# Recognizing RuvC with a minibinder

Glu132 of RuvC is an acidic residue set among largely nonpolar neighbors, including Ala113, Leu133 and Phe156. The target, from Gloeobacter violaceus, is an endonuclease that resolves Holliday junctions in DNA. A computational model is the source of every structure and binding effect described here; none is measured.

Target sequence: MCGMRILGLDPGVAILGYGVLDFFDSAPPVVCDYGIVQTSAKTAFEARLAAIYEDINSLFSAHKPDLVAIEKLFFYKMGNTISVAQARGVVLLCAAQHGVPYVEFSPPQVKLALTGDGRADKRAIQEAVQRELGLITMPKPDDAADALAIALTGWFHHLPPAAREAVPAYSVG

Starting binder sequence: MERIEVEPARLRSGEIIRIIVLARRAGEAIYARAVLKNSDGRQIDLSGRPGLWEAANQFFDASKSLEEAAREVADRVVRALRAEE

Structure prediction before any mutation:
Amino acid sequence: MCGMRILGLDPGVAILGYGVLDFFDSAPPVVCDYGIVQTSAKTAFEARLAAIYEDINSLFSAHKPDLVAIEKLFFYKMGNTISVAQARGVVLLCAAQHGVPYVEFSPPQVKLALTGDGRADKRAIQEAVQRELGLITMPKPDDAADALAIALTGWFHHLPPAAREAVPAYSVG
Amino acid sequence: MERIEVEPARLRSGEIIRIIVLARRAGEAIYARAVLKNSDGRQIDLSGRPGLWEAANQFFDASKSLEEAAREVADRVVRALRAEE
Repeated sequence: MCGMRILGLDPGVAILGYGVLDFFDSAPPVVCDYGIVQTSAKTAFEARLAAIYEDINSLFSAHKPDLVAIEKLFFYKMGNTISVAQARGVVLLCAAQHGVPYVEFSPPQVKLALTGDGRADKRAIQEAVQRELGLITMPKPDDAADALAIALTGWFHHLPPAAREAVPAYSVG
Repeated sequence: MERIEVEPARLRSGEIIRIIVLARRAGEAIYARAVLKNSDGRQIDLSGRPGLWEAANQFFDASKSLEEAAREVADRVVRALRAEE
């Protein structure tokens, strides 16, 4: 059975969410792993980035994803955006070193893909993630649930024609 | 990704199920996925309901329009829901 493994990432320096899902053309997705990477504000900033790199590199090595799905960065609200951009840079460097392509999604794209509503609230997104993955309880913490939502969005937007071509359409039915 | 909301399904219980289809082109195929919502606006769980899940997650030949694919997904979803009644 042809499958596709997507690593979803919700980048941040203090907390980075990740989710690893296996997807199939004819079966529901399977949760491989999810969680967060944390760093302390008491640690020097460059050491925090190094810790993020080490943890993310371990995820790539352990799971060997086919695709990274990551949240798009928006520039016209610049609160903590610089630190998020720096964390994103570390993550994308790691993806490049492992030869893994990436796709990006805005928050409205994730909301629409999960719920059919581009303005859905956080609870609706979390419920949709729970429903799509068949989880008994909502995934926690919130940043991990967000990363799973991003991974699901990656599948809904980036279906590989090669996986479909490996199984003729009339034999899938 | 296009959002196409079709006519809701009315079940024998009287429950109304909204059917929202999200469809897009992916190379030589169309992928269409249905999000189902009850009258309270809550998303319906497809896990453990393999017939319904399959109906709600379909690939189509790229010769179809996204609207045609969405209507076919909706038809299959309605049939799967009624088969569970």

The 85-residue binder meets the target mainly through its strands. Binder Arg33 forms a salt bridge with target Glu132, while binder Met1, Leu22 and Tyr31 cover the patch around target Ala113 and Phe156. Binder Trp53 and Phe59 lie against the target loop from Asp25 to Pro28. All mutations are in the binder, and each mutant is made from, and compared with, the best design so far.

## 1. Arg33→Gln + Asp45→Gly + Phe59→Pro

This mutant is predicted to bind far more weakly and is dropped. The original residues touch target Ala113, Glu132 and Phe156 (Arg33), Arg131 (Asp45) and Asp25 (Phe59). Glutamine cannot keep the salt bridge, and proline may distort its strand, but the mutant cannot be placed reliably and no single mutation can be blamed.

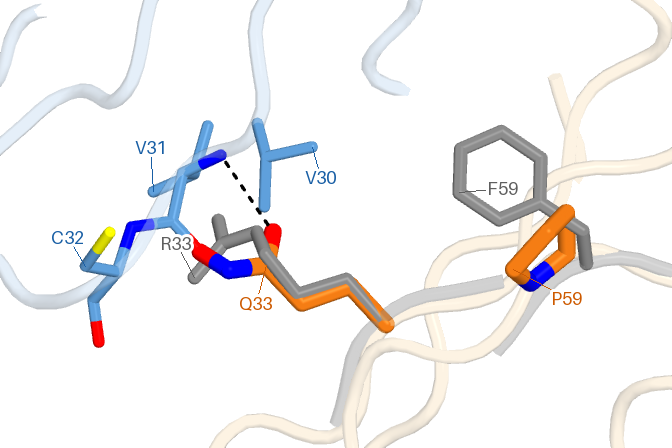
Arg33→Gln and Phe59→Pro near target Val30, Val31 and Cys32, with the old binder overlaid on the new pose; old side chains are gray, new ones orange and target residues blue. These views use one predicted model apiece and draw its polar contacts as dashes; the description keeps to bonds found in a majority of the models.

## 2. Gln43→Val + Phe59→Asp

Predicted binding is again far weaker, with no dependable pose. Valine lacks the amide of binder Gln43, a loop residue that hydrogen-bonds to the backbone of target Leu114. Aspartate at position 59 would put a negative charge beside target Asp25. Either could contribute.

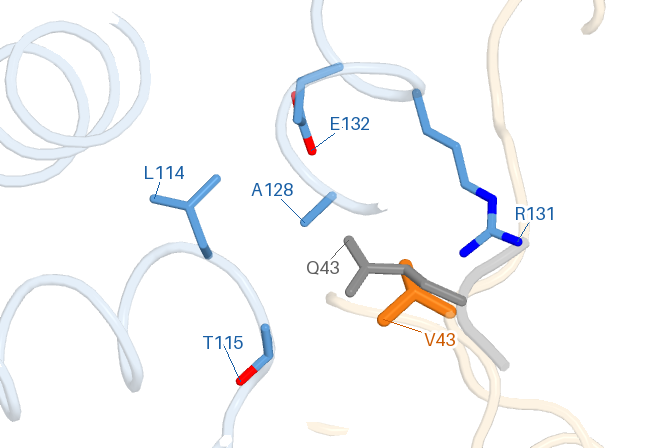
Gln43→Val with target Leu114, Thr115, Ala128, Arg131 and Glu132.

## 3. Met1→Tyr + Phe60→His

The pair is predicted to bind far more weakly, so the starting design stands. Binder Met1 rests on target Ala113, Phe156 and His157, where a rigid ring may fit poorly. Binder Phe60 makes no lasting target contact but could support the fold from strand 5. The mutant's placement is too uncertain to decide.

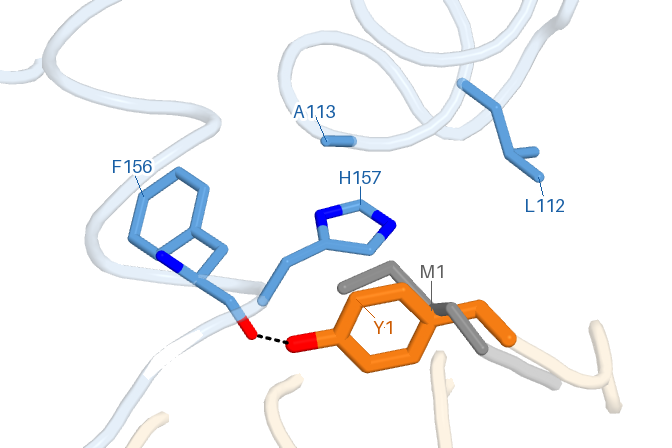
Met1→Tyr with target Leu112, Ala113, Phe156 and His157.

## 4. Leu46→Val + Ser47→Arg

Predicted binding is stronger, and both loop mutations are carried forward. Binder Ser47 only grazes target Arg131 and Gly134. Arginine lies against target Pro28, Leu133 and Gly134 and hydrogen-bonds to the backbones of Pro29 and Glu132. Its length and hydrogen-bond donors suit the bridging of two target segments and probably explain the gain, although Val46, which has no stable target contact, is not tested separately.

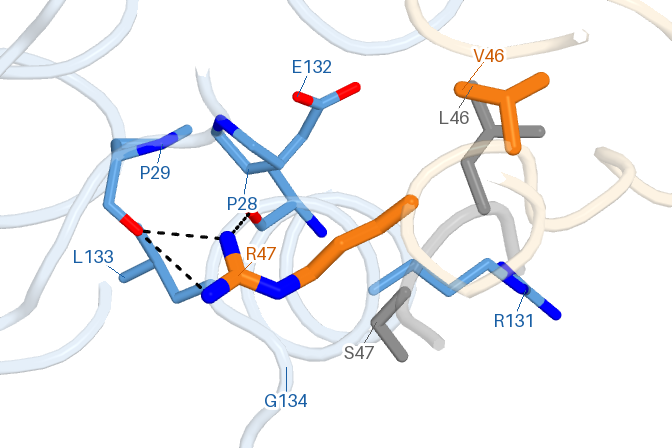
Ser47→Arg and Leu46→Val with target Pro28, Pro29 and Arg131 to Gly134.

## 5. Gln43→Pro + Trp53→Phe

Together these make predicted binding far weaker, and neither is kept. Binder Pro43 touches target Arg131 but loses the hydrogen bonds to Leu114 and Arg131. In binder helix 1, the smaller Phe53 retains target Ala27 and Pro28 but no longer reaches Ser26. This mutant alone cannot apportion the loss.

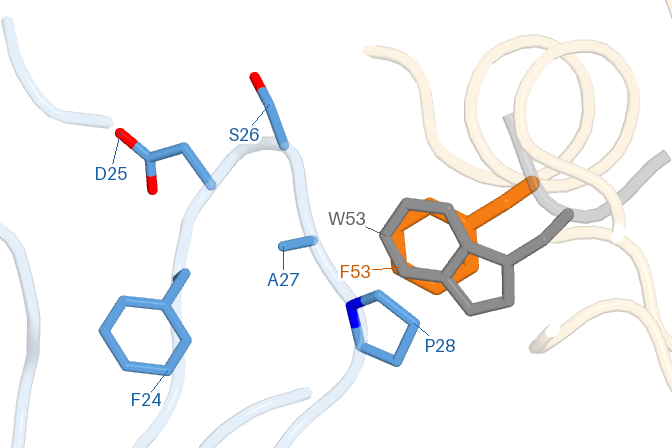
Trp53→Phe beside target Phe24 to Pro28.

## 6. Arg24→Val

The mutant is predicted to bind far more tightly and becomes the best design so far. Arg24, on binder strand 3, hydrogen-bonds to the backbones of target Phe156, His157 and His158; valine simply rests against His157. Meanwhile binder Ala26 and Tyr31 gain contact with target His158, and binder Arg33 gains a hydrogen bond to the backbone of target Leu114. A compact, strand-favoring residue may let the surfaces settle together, outweighing the lost bonds.

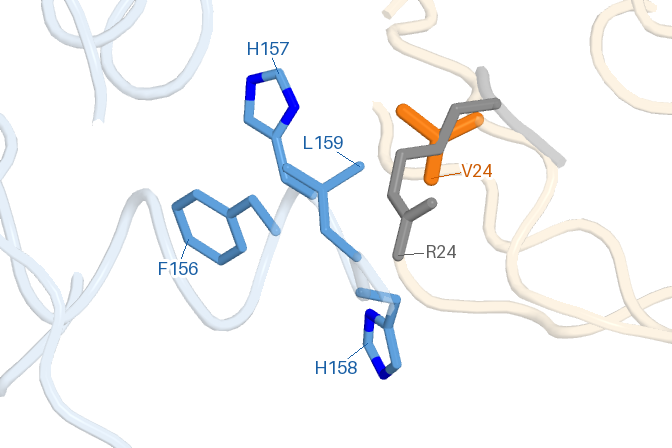
Arg24→Val with target Phe156 to Leu159.

## 7. Trp53→Tyr

Predicted binding is weaker, and tryptophan stays. Like phenylalanine, tyrosine touches target Ala27 and Pro28 but misses Ser26. Binder Tyr31 and Phe59 also lose target His158, and new contacts near the target's C-terminus do not compensate. Both replacements suggest that this loop is best covered by the broad indole ring.

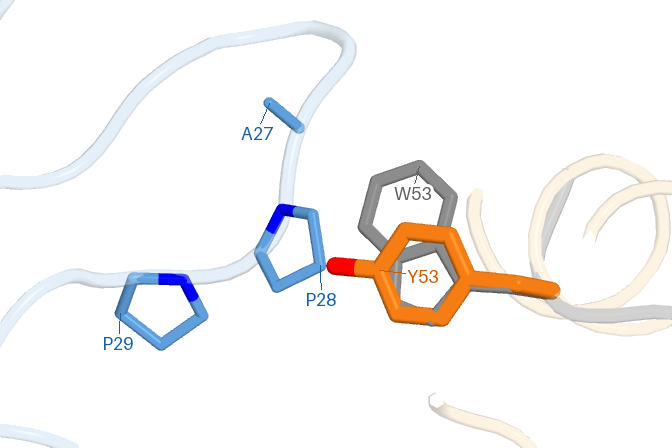
Trp53→Tyr with target Ala27, Pro28 and Pro29, the old binder overlaid on the new pose.

## 8. Tyr31→Phe + Phe59→Tyr + Leu66→Tyr

This mutant is predicted to bind slightly more tightly, and all three mutations are kept. Binder Tyr59 preserves the ring contacts with target Asp25 and His158 and adds hydrogen bonds to both, a plausible source of the gain. Binder Phe31 touches target Phe156 and His158 as tyrosine does, while position 66, in helix 2, has no persistent target contact. The individual contributions remain unresolved.

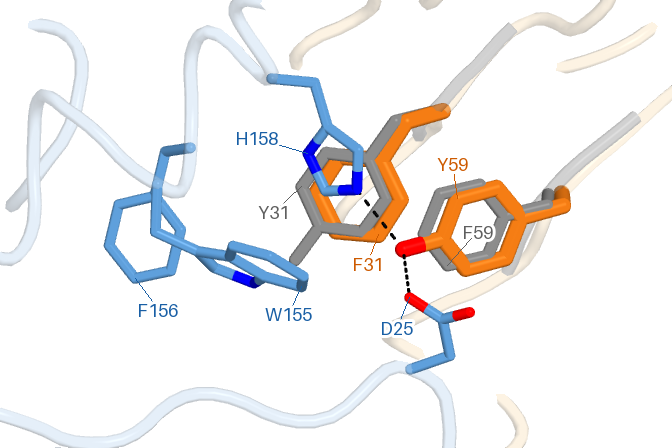
Phe59→Tyr and Tyr31→Phe with target Asp25, Trp155, Phe156 and His158.

## 9. Ala29→Glu

Predicted binding is essentially unchanged, and alanine is retained. Neither residue at this position on binder strand 4 engages the target consistently, which may be why the added charge is tolerated.

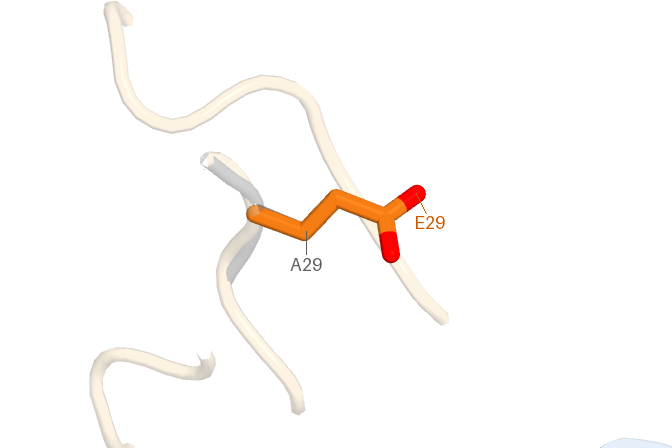
Ala29→Glu, with no target residue near enough to draw.

## 10. Ala26→His

With histidine, the design is predicted to bind more weakly, so alanine remains. Ala26, on binder strand 3, sits against target His158, whereas histidine meets target Leu159, Ala166 and Pro168 instead. The larger side chain may prevent the close approach that a methyl group allows.

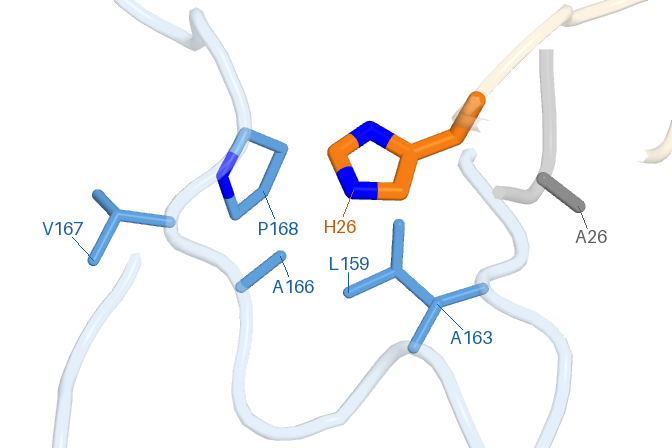
Ala26→His with target Leu159, Ala166 and Pro168, the old binder overlaid on the new pose.

## 11. Phe31→Tyr + Gln43→Pro

Predicted binding stays about the same, and the mutations are not adopted. Either ring at binder position 31 contacts target Phe156 and His158. Binder Pro43 keeps target Arg131 while giving up the hydrogen bond to Leu114. Its tolerance here suggests that Trp53→Phe accounts for much of the loss in mutant 5, though the backgrounds differ.

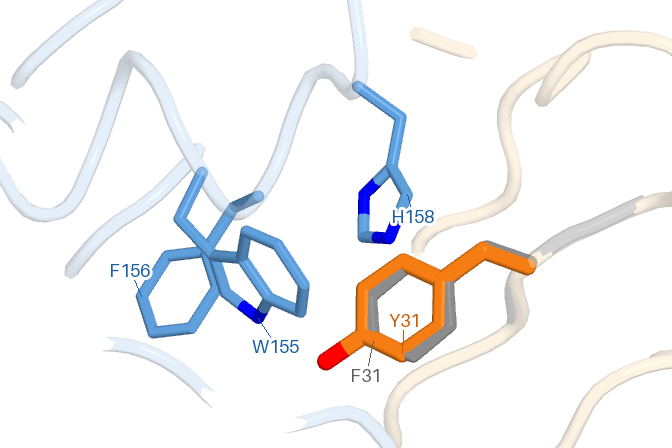
Phe31→Tyr with target Trp155, Phe156 and His158.

## 12. Arg33→Trp

This single mutation makes predicted binding far weaker and is discarded. On binder strand 4, tryptophan keeps the hydrogen bond to the backbone of target Ala113 and the contact with Phe156, but forfeits the salt bridge with Glu132. Binder Met1 also loses target Phe156 and His157. Both the missing charge and the disturbance of neighboring packing probably matter.

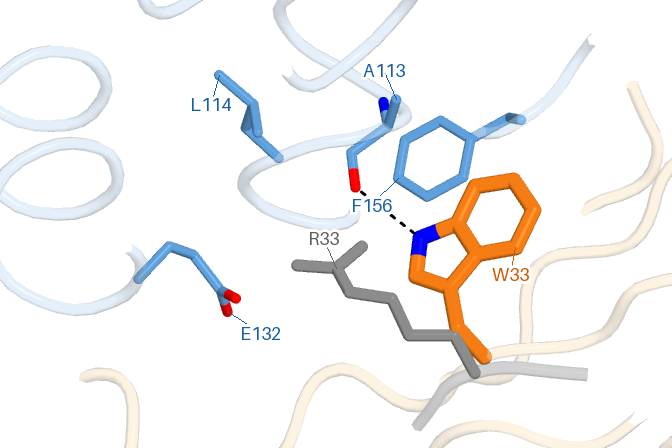
Arg33→Trp with target Ala113, Leu114, Glu132 and Phe156.

## 13. Arg47→Met

Predicted binding is probably weaker, and arginine is kept. Methionine still reaches target Pro28 and Gly134 but loses Leu133 and the hydrogen bonds to the Pro29 and Glu132 backbones. Length alone appears insufficient without a polar tip.

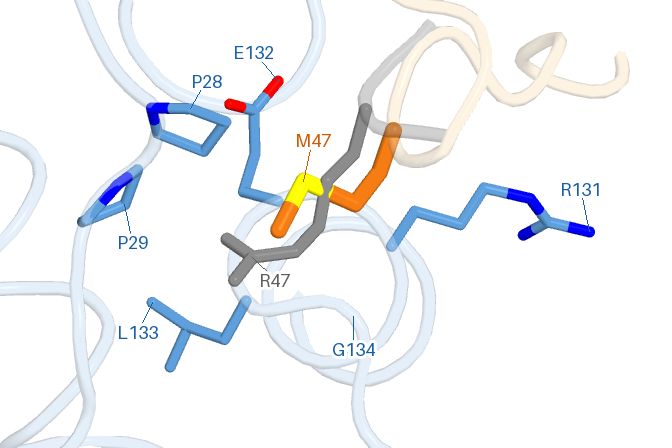
Arg47→Met with target Pro28, Pro29 and Arg131 to Gly134.

## 14. Lys37→Asn

The mutant is predicted to bind more weakly and is set aside. Lys37, on binder strand 4, hydrogen-bonds to the backbone of target Thr115, which asparagine only brushes, presumably because it is shorter. Binder Ala26 and Phe31 also lose contact with target His158, and binder Tyr59 loses its hydrogen bond there, suggesting a wider shift.

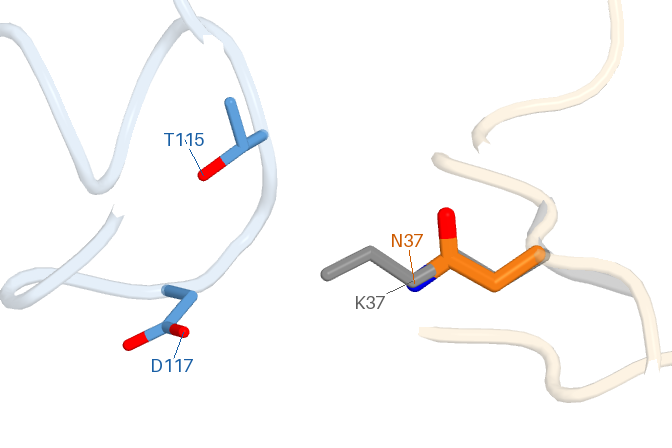
Lys37→Asn with target Thr115 and Asp117.

## What the target wants

The best design overall is mutant 8, predicted to bind far more tightly than the start, with a confidently modelled interface. It carries Arg24→Val + Tyr31→Phe + Leu46→Val + Ser47→Arg + Phe59→Tyr + Leu66→Tyr.

Final binder sequence: MERIEVEPARLRSGEIIRIIVLAVRAGEAIFARAVLKNSDGRQIDVRGRPGLWEAANQYFDASKSYEEAAREVADRVVRALRAEE

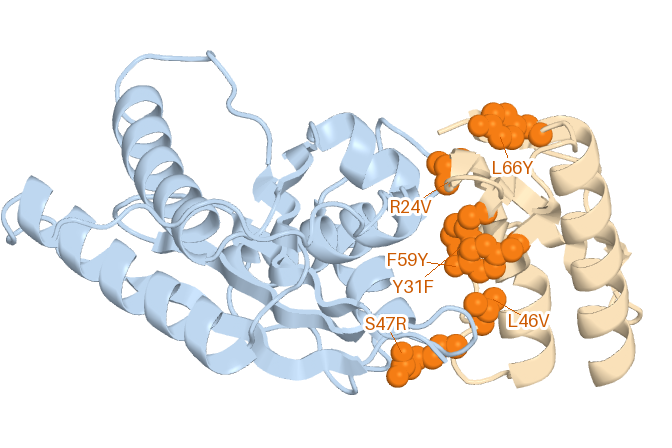
The final complex, with the target pale blue, the binder pale orange and side chains that differ from the start as orange spheres.

The predictions favor long, basic side chains at three binder positions: Arg33 to pair with target Glu132, Lys37 to reach the backbone of target Thr115, and probably Arg47 to bridge the backbones of target Pro29 and Glu132. Facing target His157 and His158, they favor small nonpolar residues, binder Val24 and Ala26.

Among the binder's aromatics, Trp53 is preferred over the target's Ser26 to Pro28 loop, position 31 accepts phenylalanine or tyrosine, and Tyr59 may add a little by bonding to target Asp25 and His158. The predictions disfavor a smaller ring at 53, bulk at 24 or 26, a short side chain at 37 and replacement of the arginine at 33. Extra hydrogen bonds, as position 24 shows, do not by themselves mean stronger predicted binding.